Fitting a nanobody to a bacterial N-acetyltransferase domain

An exposed β-strand offers backbone hydrogen bonds, while a neighbouring helix offers a mixture of greasy, polar and charged side chains. A binder covering both must align its backbone with the strand and compensate the polar groups it takes away from water. That is the problem posed by this site on a bacterial N-acetyltransferase domain-containing protein.

Target: MSPKTREAAEKGLPNALFTVTLYDKDRLIGMGRVIGDGGTVFQIVDIAVLKSYQGQGYGSLIMEHIMQYIKGVAVESTYVSLIADYPADKLYTKFGFIPTEPDSGGMYIKY

Starting nanobody, 113 residues: QVQLQESGGGLVQAGGSLRLSCAASGNIRSINSIGWYRQAPGKEREFVAAISKSGIMAYADSVKGRFTISRDNAKNTVYLQMNSLKPEDTAVYYCASALGKYWGQGTQVTVSS

Backbone model:
């Protein structure tokens, strides 16, 4: 997970459209978030599973909850995107996500 | 071929507690996760919590810390313990399998102020 300052987290986290967290007993082992305007554009962010729990299907479990949320709110022309860090792109392909290359690419600025 | 039956709903004052049960029966071997969704009047159905056979729990942020999901695999029953109830928790609560293939008929929870 990319580090975030406390200030950015305080501004941003209350505005997520959907957040799911996974627990093994009291241990937080994974999460995922959806941000966006609720209709035209959604972005999936902060998909993370603790290293010791990876490879056991928990990334897929998080995505199943996210996609069930999106399915319940998406309408015609809704666009859902994410930035896939390799090799996690294989997880997202299973849910129908398609690379934008070669027609377009991702671009970023970090402050 | 899978039936999910909720029970435990009712009327409770704000700050109170309720425990919902979801009994699964039928051809249940293919079902890993069982969970809860809720729908208030005029609102979309929203995820509440789910638990897998191995005990991995998923929670929506709105209920984390107040609701606890648990599972008794011997009885094929999943429980939702709801504490510190608020009027905003008023909804029909549905038990559902993973991916939403099987749904119960729902149980009404009403939290009065």

Numbering is sequential along each chain, not by an antibody scheme. All structures and binding outcomes here are computed, not measured.

Initially, the binder's CDR2 loop runs along the target's strand, pairing with the backbone at Thr21 and Tyr23. Its CDR3 reaches the target's helix at Glu64, and its framework residues Tyr37 and Phe47 lie against the target's Gln68 and His65, respectively. Every mutation is in the binder, and each mutant is built from and compared with the incumbent, the best design so far.

Is there any binding benefit from Ser33→Ile?

Prediction: None; it is a large liability. Ser33, in CDR1, only grazes the target's Leu61. Isoleucine might seem a natural partner for leucine, but the mutant has no reliable docking position, and the contacts do not say why.

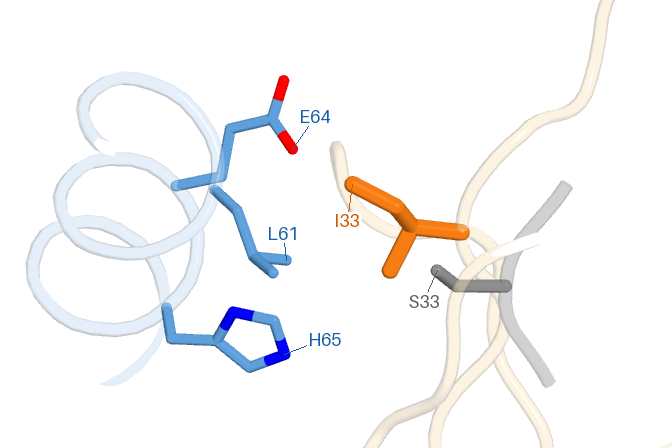
Ser33→Ile near the target's Leu61, Glu64 and His65, with the old side chain gray, the new one orange and target residues blue. The close-ups each come from a single predicted structure, whose polar contacts are dashed; some don't hold up in repeat predictions, and the text doesn't count them.

Claim: the Leu99→Tyr mutant and the incumbent bind about equally. True or false?

Prediction: False; the mutant binds far worse. Leu99, in CDR3, rests against the target's Glu64. Tyrosine brings a rigid ring and a hydroxyl that may be hard to accommodate here, though the modelled complex is too uncertain to tell.

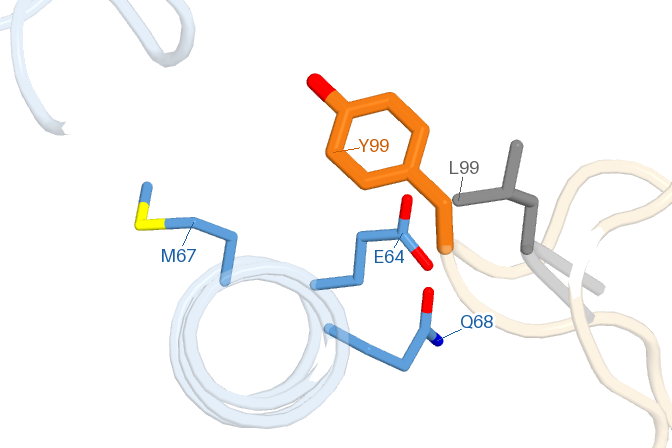
Leu99→Tyr beside the target's Glu64, Met67 and Gln68.

Is the Ala50→Gly + Ile56→Met mutant going to bind worse?

Prediction: Yes, far worse. In CDR2, Ala50 brushes the target's His65, while Ile56 nestles against its Asp24, Ile29 and Tyr58. Both replacements add flexibility, which could loosen the fit. No dependable placement emerges, and neither mutation can be singled out.

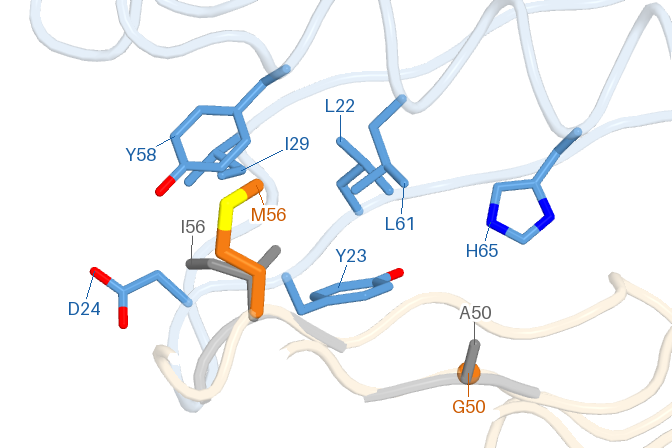
Ala50→Gly + Ile56→Met, overlaid on the incumbent's pose, near the target's Ile29, Tyr58 and His65.

Suppose someone swapped in Met57→Leu + Ala58→Trp + Tyr59→Leu + Gly100→Thr. Would that be an upgrade?

Prediction: No, a steep downgrade. Met57 and Tyr59 pair with the target's backbone at Tyr23 and Thr21. Between them, Ala58 lightly meets the target's strand and His65; Gly100, in CDR3, has no lasting contact. Tryptophan may crowd the space between strand and helix, but the mutant docks too uncertainly to show it.

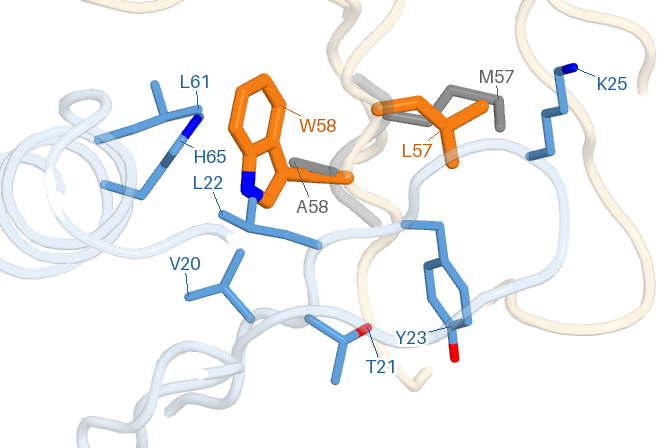
Ala58→Trp and Met57→Leu, overlaid on the incumbent's pose, near the target's Thr21, Tyr23 and His65.

Were the binder to carry Tyr59→Thr, how would it fare?

Prediction: Likely far worse than the incumbent. Besides hydrogen bonding to the target's Thr21, Tyr59 leans on its Tyr23. Threonine suits β-strands, yet no convincing complex forms, suggesting that the tyrosine side chain helps secure the backbone pairing.

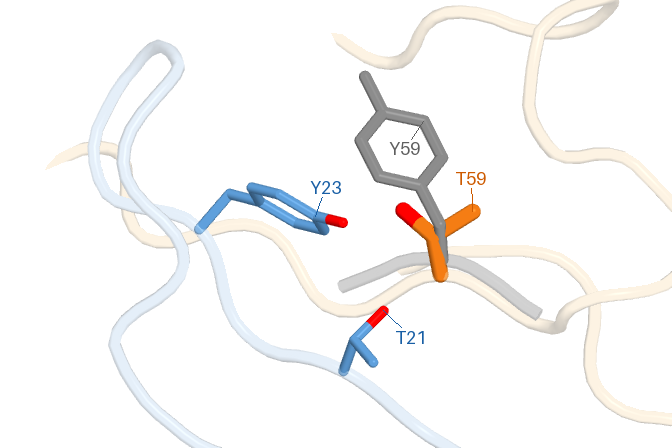
Tyr59→Thr beside the target's Thr21 and Tyr23.

Does Ile56→Glu + Met57→Ile + Ala58→Leu + Tyr59→His bring any binding benefit?

Prediction: None; the cost is large. The whole stretch along the target's strand changes, leaving no credible docking arrangement. A carboxylate near the target's Asp24 and greasy Ile29 is one plausible cause, and the loss of the binder's Tyr59 is another.

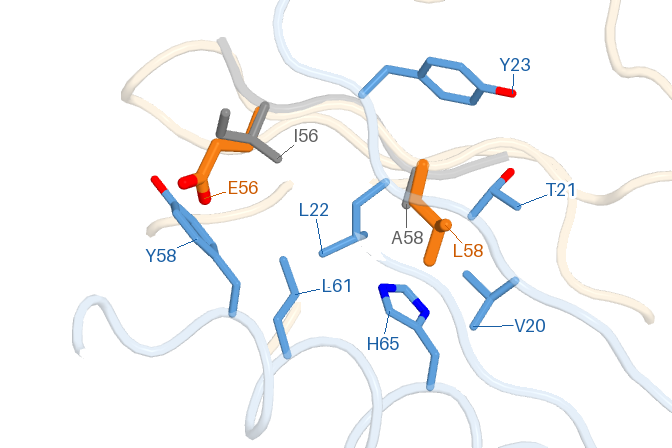
Ala58→Leu and Ile56→Glu, overlaid on the incumbent's pose, near the target's Leu22, Tyr58 and His65.

True or false: the Met57→Arg mutant binds about as well as the incumbent?

Prediction: False; it binds far worse. Met57 lies against the target's Tyr23 and Lys25. Arginine would put a positive charge near that lysine, and repulsion may be why the mutant finds no settled position.

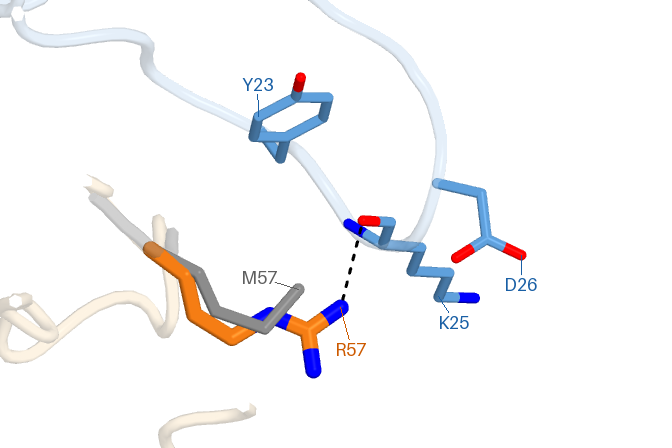
Met57→Arg near the target's Tyr23, Lys25 and Asp26.

Will Met57→Ile + Gly100→Tyr make binding worse?

Prediction: Yes, much worse. Isoleucine branches close to the backbone that pairs with the target's Tyr23, while tyrosine replaces a glycine that has no steady partner but may help CDR3 bend. Either could underlie the uncertain docking.

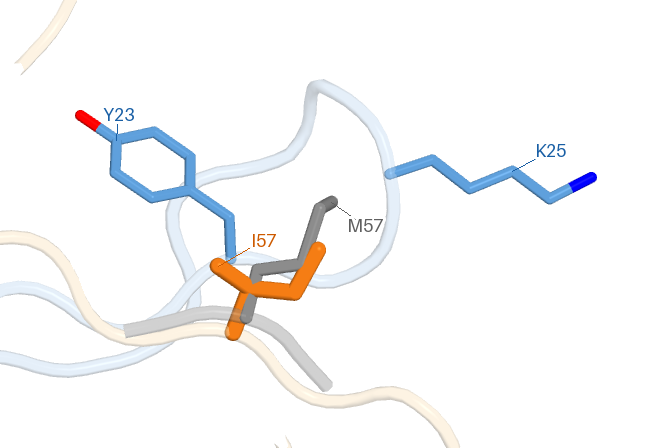
Met57→Ile beside the target's Tyr23 and Lys25.

Suppose the binder took on Ser54→Asn + Ile56→Val + Tyr59→Asn + Gly100→Lys. An upgrade?

Prediction: No, a major downgrade. Ser54, in CDR2, only skims the target's Tyr58. Valine offers less surface to the target's Ile29, and asparagine at 59 has no ring for its Tyr23. Those losses could matter, but no trustworthy complex remains to separate the effects.

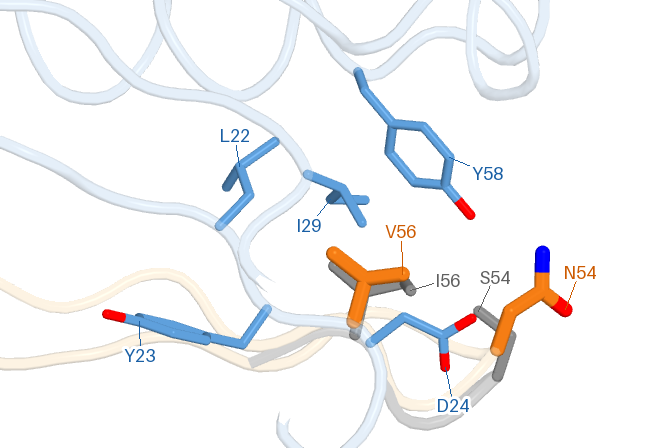
Ile56→Val and Ser54→Asn near the target's Asp24, Ile29 and Tyr58.

With Tyr59→His + Leu99→Phe, how would the binder fare?

Prediction: Likely far worse than the incumbent. A smaller, more polar ring replaces the one on the target's Tyr23, and a larger side chain replaces the one on its Glu64. Docking becomes unreliable. Position 59 has already proved sensitive, so this says little about phenylalanine at 99.

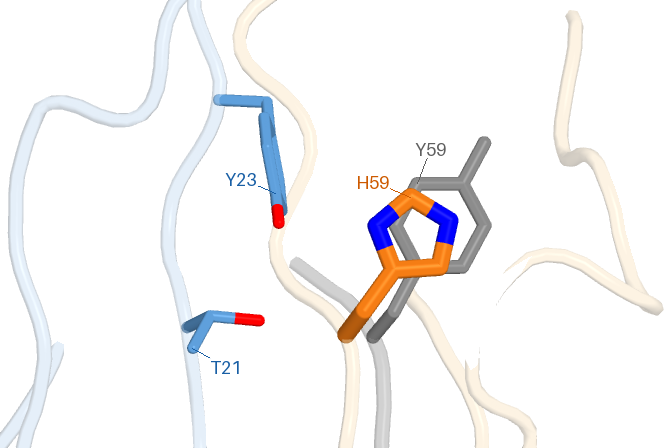
Tyr59→His beside the target's Thr21 and Tyr23.

Any binding benefit from Ser54→Phe?

Prediction: None; it is a serious liability. Replacing serine's light touch on the target's Tyr58 with an aromatic ring could in principle allow stacking, but no stable placement appears. The CDR2 turn may not accommodate so bulky and nonpolar a residue.

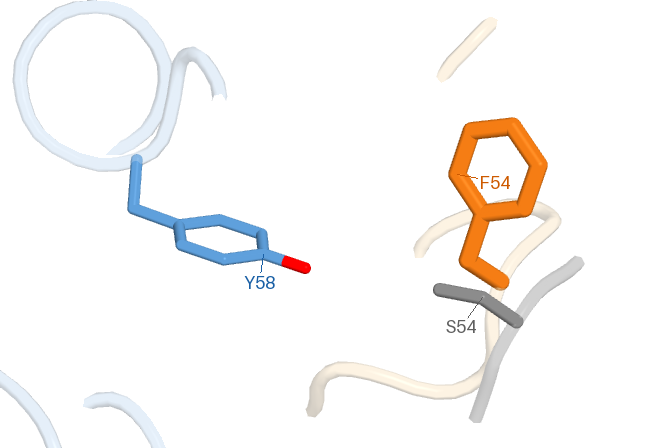
Ser54→Phe beside the target's Tyr58.

Claim: the Tyr59→Ser + Leu99→Arg mutant and the incumbent bind about equally. True or false?

Prediction: False; the mutant binds worse. Ser59 keeps the backbone pairing and hydrogen bonds to the target's Thr21, but gives up contact with its Tyr23. Arg99 lies against the target's Glu64, as leucine did, without forming a salt bridge. The missing ring is a reasonable suspect, though the mutations are not separated.

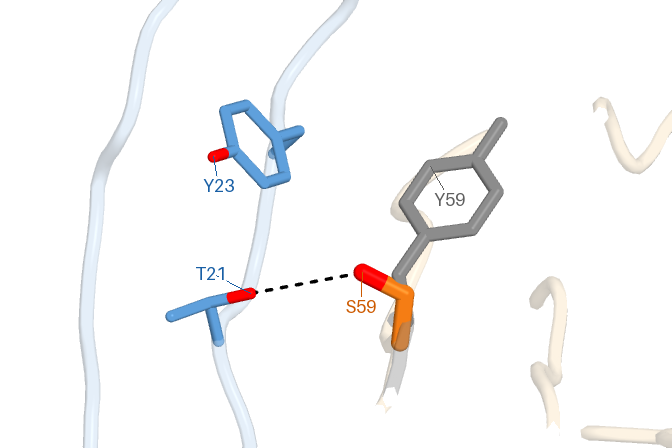
Tyr59→Ser beside the target's Thr21 and Tyr23.

Is the Ala50→Ser mutant going to bind worse?

Prediction: No, better. Alanine hardly reaches the target's His65, whereas serine hydrogen bonds to it. The hydroxyl probably gives the histidine a polar partner while adding very little bulk. This mutant becomes the incumbent.

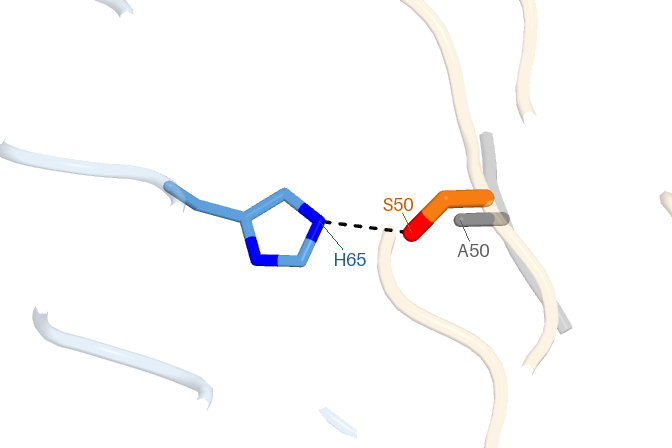
Ala50→Ser beside the target's His65.

Suppose someone swapped in Ser50→Ala + Ile56→Lys + Met57→Leu + Tyr59→Phe. Would that be an upgrade?

Prediction: No, a large downgrade, with no clear docking position. The mutant discards the hydroxyl that bonds to the target's His65, puts a charge where isoleucine met its Ile29, and alters both residues paired with its Thr21 and Tyr23. The blame cannot be divided, and the Ser50 design stays.

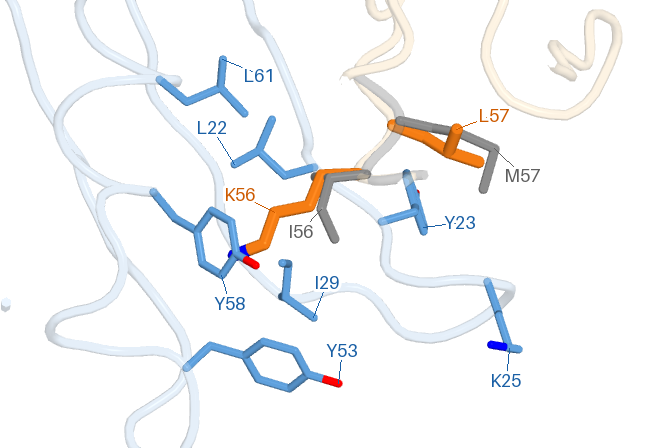
Ile56→Lys and Met57→Leu, overlaid on the incumbent's pose, near the target's Tyr23, Ile29 and Tyr58.

Were the binder to carry Met57→Glu + Leu99→Phe, how would it fare?

Prediction: Likely better than the incumbent. Glu57 keeps the backbone bond to the target's Tyr23, although methionine's packing against Tyr23 and Lys25 is gone. Where leucine met only the target's Glu64, Phe99 spreads across its Leu61, Glu64, His65 and Gln68, adding a hydrogen bond to Gln68 that involves the backbone. That broader footprint is a plausible source of the gain, but neither mutation is isolated. Both carry forward.

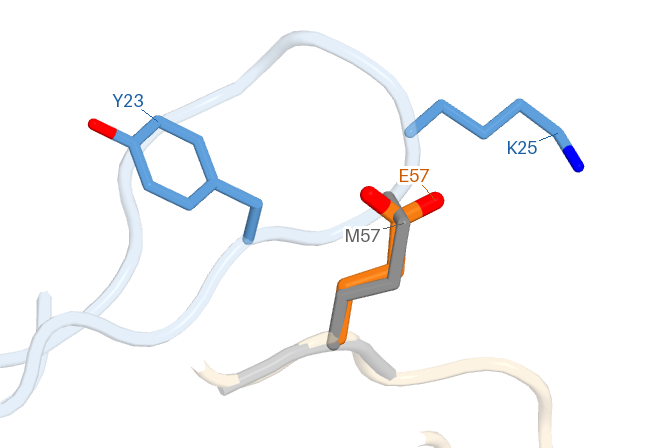
Met57→Glu beside the target's Tyr23 and Lys25.

Is there any binding benefit from Asn32→Arg + Ser33→Ile + Glu57→Leu + Ala98→Asn?

Prediction: Yes, a large one. Asn32, in CDR1, had no steady partner, but Arg32 forms a salt bridge with the target's Glu64. Ile33 grazes the target's Leu61 and His65, Leu57 preserves the backbone bond to its Tyr23, and position 98 in CDR3 still has no lasting contact. In the framework, Tyr37 gains a hydrogen bond to the target's Gln68, and Asp61 gains a backbone pairing with its Thr19.

The salt bridge is an attractive explanation, though credit belongs to the set. Ser33→Ile was harmful alone in the starting design, so its effect may depend on its neighbours. All four mutations enter the new incumbent.

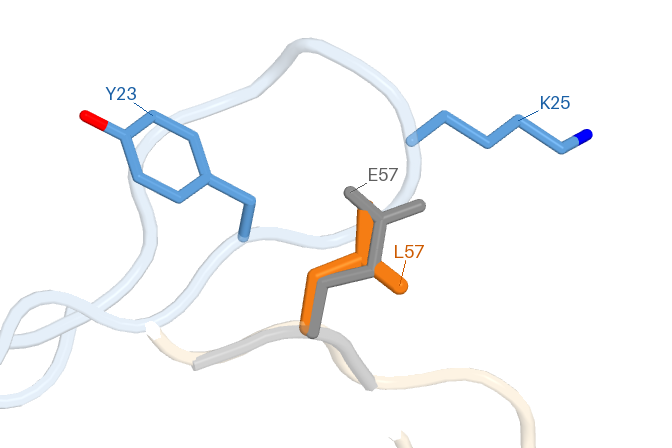
Glu57→Leu beside the target's Tyr23 and Lys25.

True or false: the Ser50→Thr + Ala58→Thr mutant binds about as well as the incumbent?

Prediction: False; it binds worse. Thr50 keeps the hydrogen bond to the target's His65, and both threonines press against that residue. The binder's Ile56 gains contact with the target's Tyr23, but its Tyr59 loses both that contact and the backbone pairing with Thr21. Its Tyr37 also loses the hydrogen bond to the target's Gln68. Extra bulk around the histidine may be levering the surfaces apart.

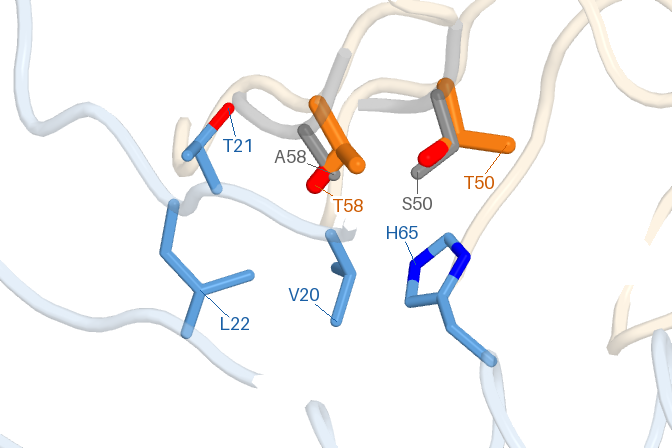
Ser50→Thr + Ala58→Thr near the target's Val20, Leu22 and His65.

Is the Gly55→Arg + Leu57→Pro + Tyr59→Val + Phe99→Tyr mutant going to bind worse?

Prediction: Yes, far worse, and it docks differently. In CDR2, Arg55 loses glycine's faint contact with the target's Tyr23, Pro57 only brushes its His65, and Val59 has no steady partner. Proline lacks a backbone NH, which could help explain the lost strand pairing. Tyr99 still contacts the target's Glu64 and Gln68, but shifts from its Leu61 and His65 toward Met67, Lys71 and Phe95.

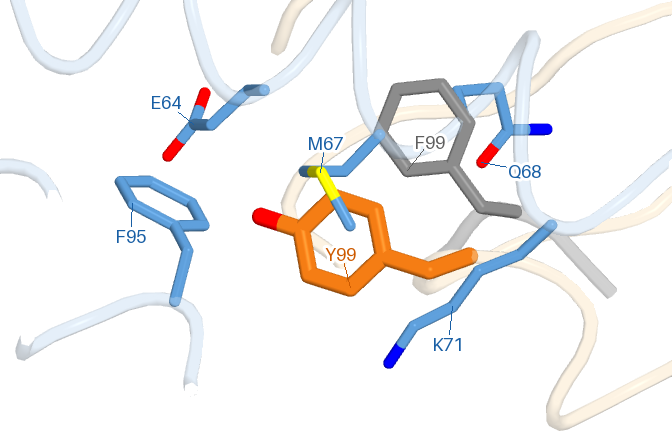
Phe99→Tyr, with the incumbent overlaid on the new pose, near the target's Glu64, Met67, Gln68, Lys71 and Phe95.

Suppose someone swapped in Phe99→Arg. Would that be an upgrade?

Prediction: No, a steep downgrade. Arginine makes a salt bridge with the target's Glu64, but surrenders the contacts with its Leu61, His65 and Gln68. Broad coverage of the helix appears to be worth more here than a charge pair, perhaps because the incumbent's Arg32 already serves that glutamate.

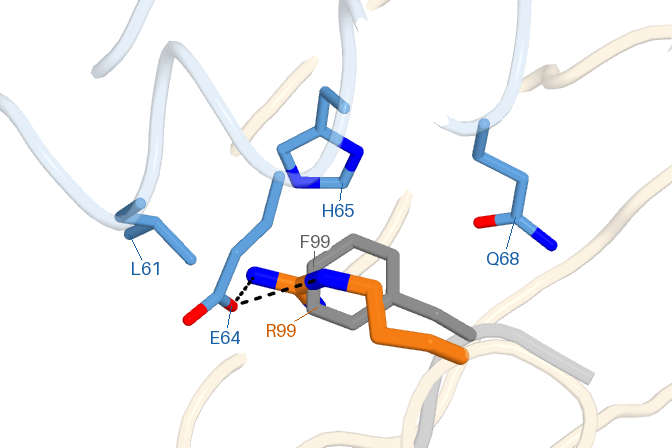
Phe99→Arg near the target's Leu61, Glu64, His65 and Gln68.

The best design overall carries Asn32→Arg + Ser33→Ile + Ala50→Ser + Met57→Leu + Ala98→Asn + Leu99→Phe. It is predicted to bind far better than the starting nanobody, and its interface is modelled with confidence.

Final sequence: QVQLQESGGGLVQAGGSLRLSCAASGNIRSIRIIGWYRQAPGKEREFVASISKSGILAYADSVKGRFTISRDNAKNTVYLQMNSLKPEDTAVYYCASNFGKYWGQGTQVTVSS

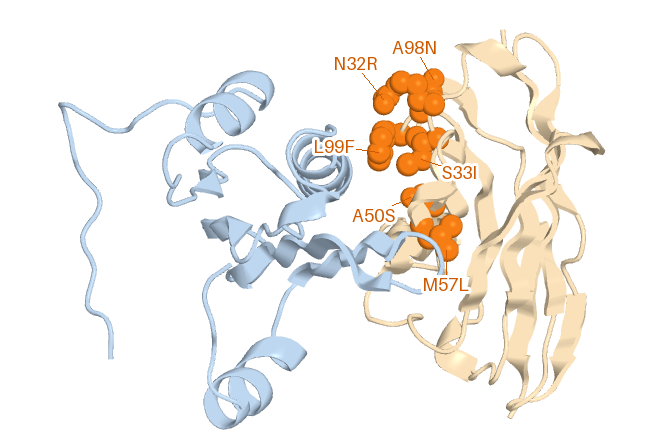
The final complex, with the target pale blue, the binder pale orange and side chains that differ from the start as orange spheres.

Along the target's strand, the predictions favor backbone pairing from binder positions 57, 59 and 61 to Tyr23, Thr21 and Thr19. They favor keeping Tyr59 against the target's Tyr23, and hydrophobic Ile56 among its Leu22, Ile29, Tyr58 and Leu61. Every mutant altering either position lost, although only Tyr59→Thr was tested alone. Position 57 is more tolerant, accepting methionine, glutamate or leucine in suitable backgrounds.

On the helix, they favor a small hydroxyl at binder position 50 for His65, phenylalanine at 99 spanning Leu61 to Gln68, and, as part of a combination, arginine at 32 for Glu64. The framework's Tyr37 and Phe47 complete the cover. The predictions argue against added bulk at binder positions 50 and 58 together, phenylalanine at 54, arginine or probably proline at 57, and tyrosine or arginine at 99. Above all, they favor additions on the helix that leave the strand pairing intact.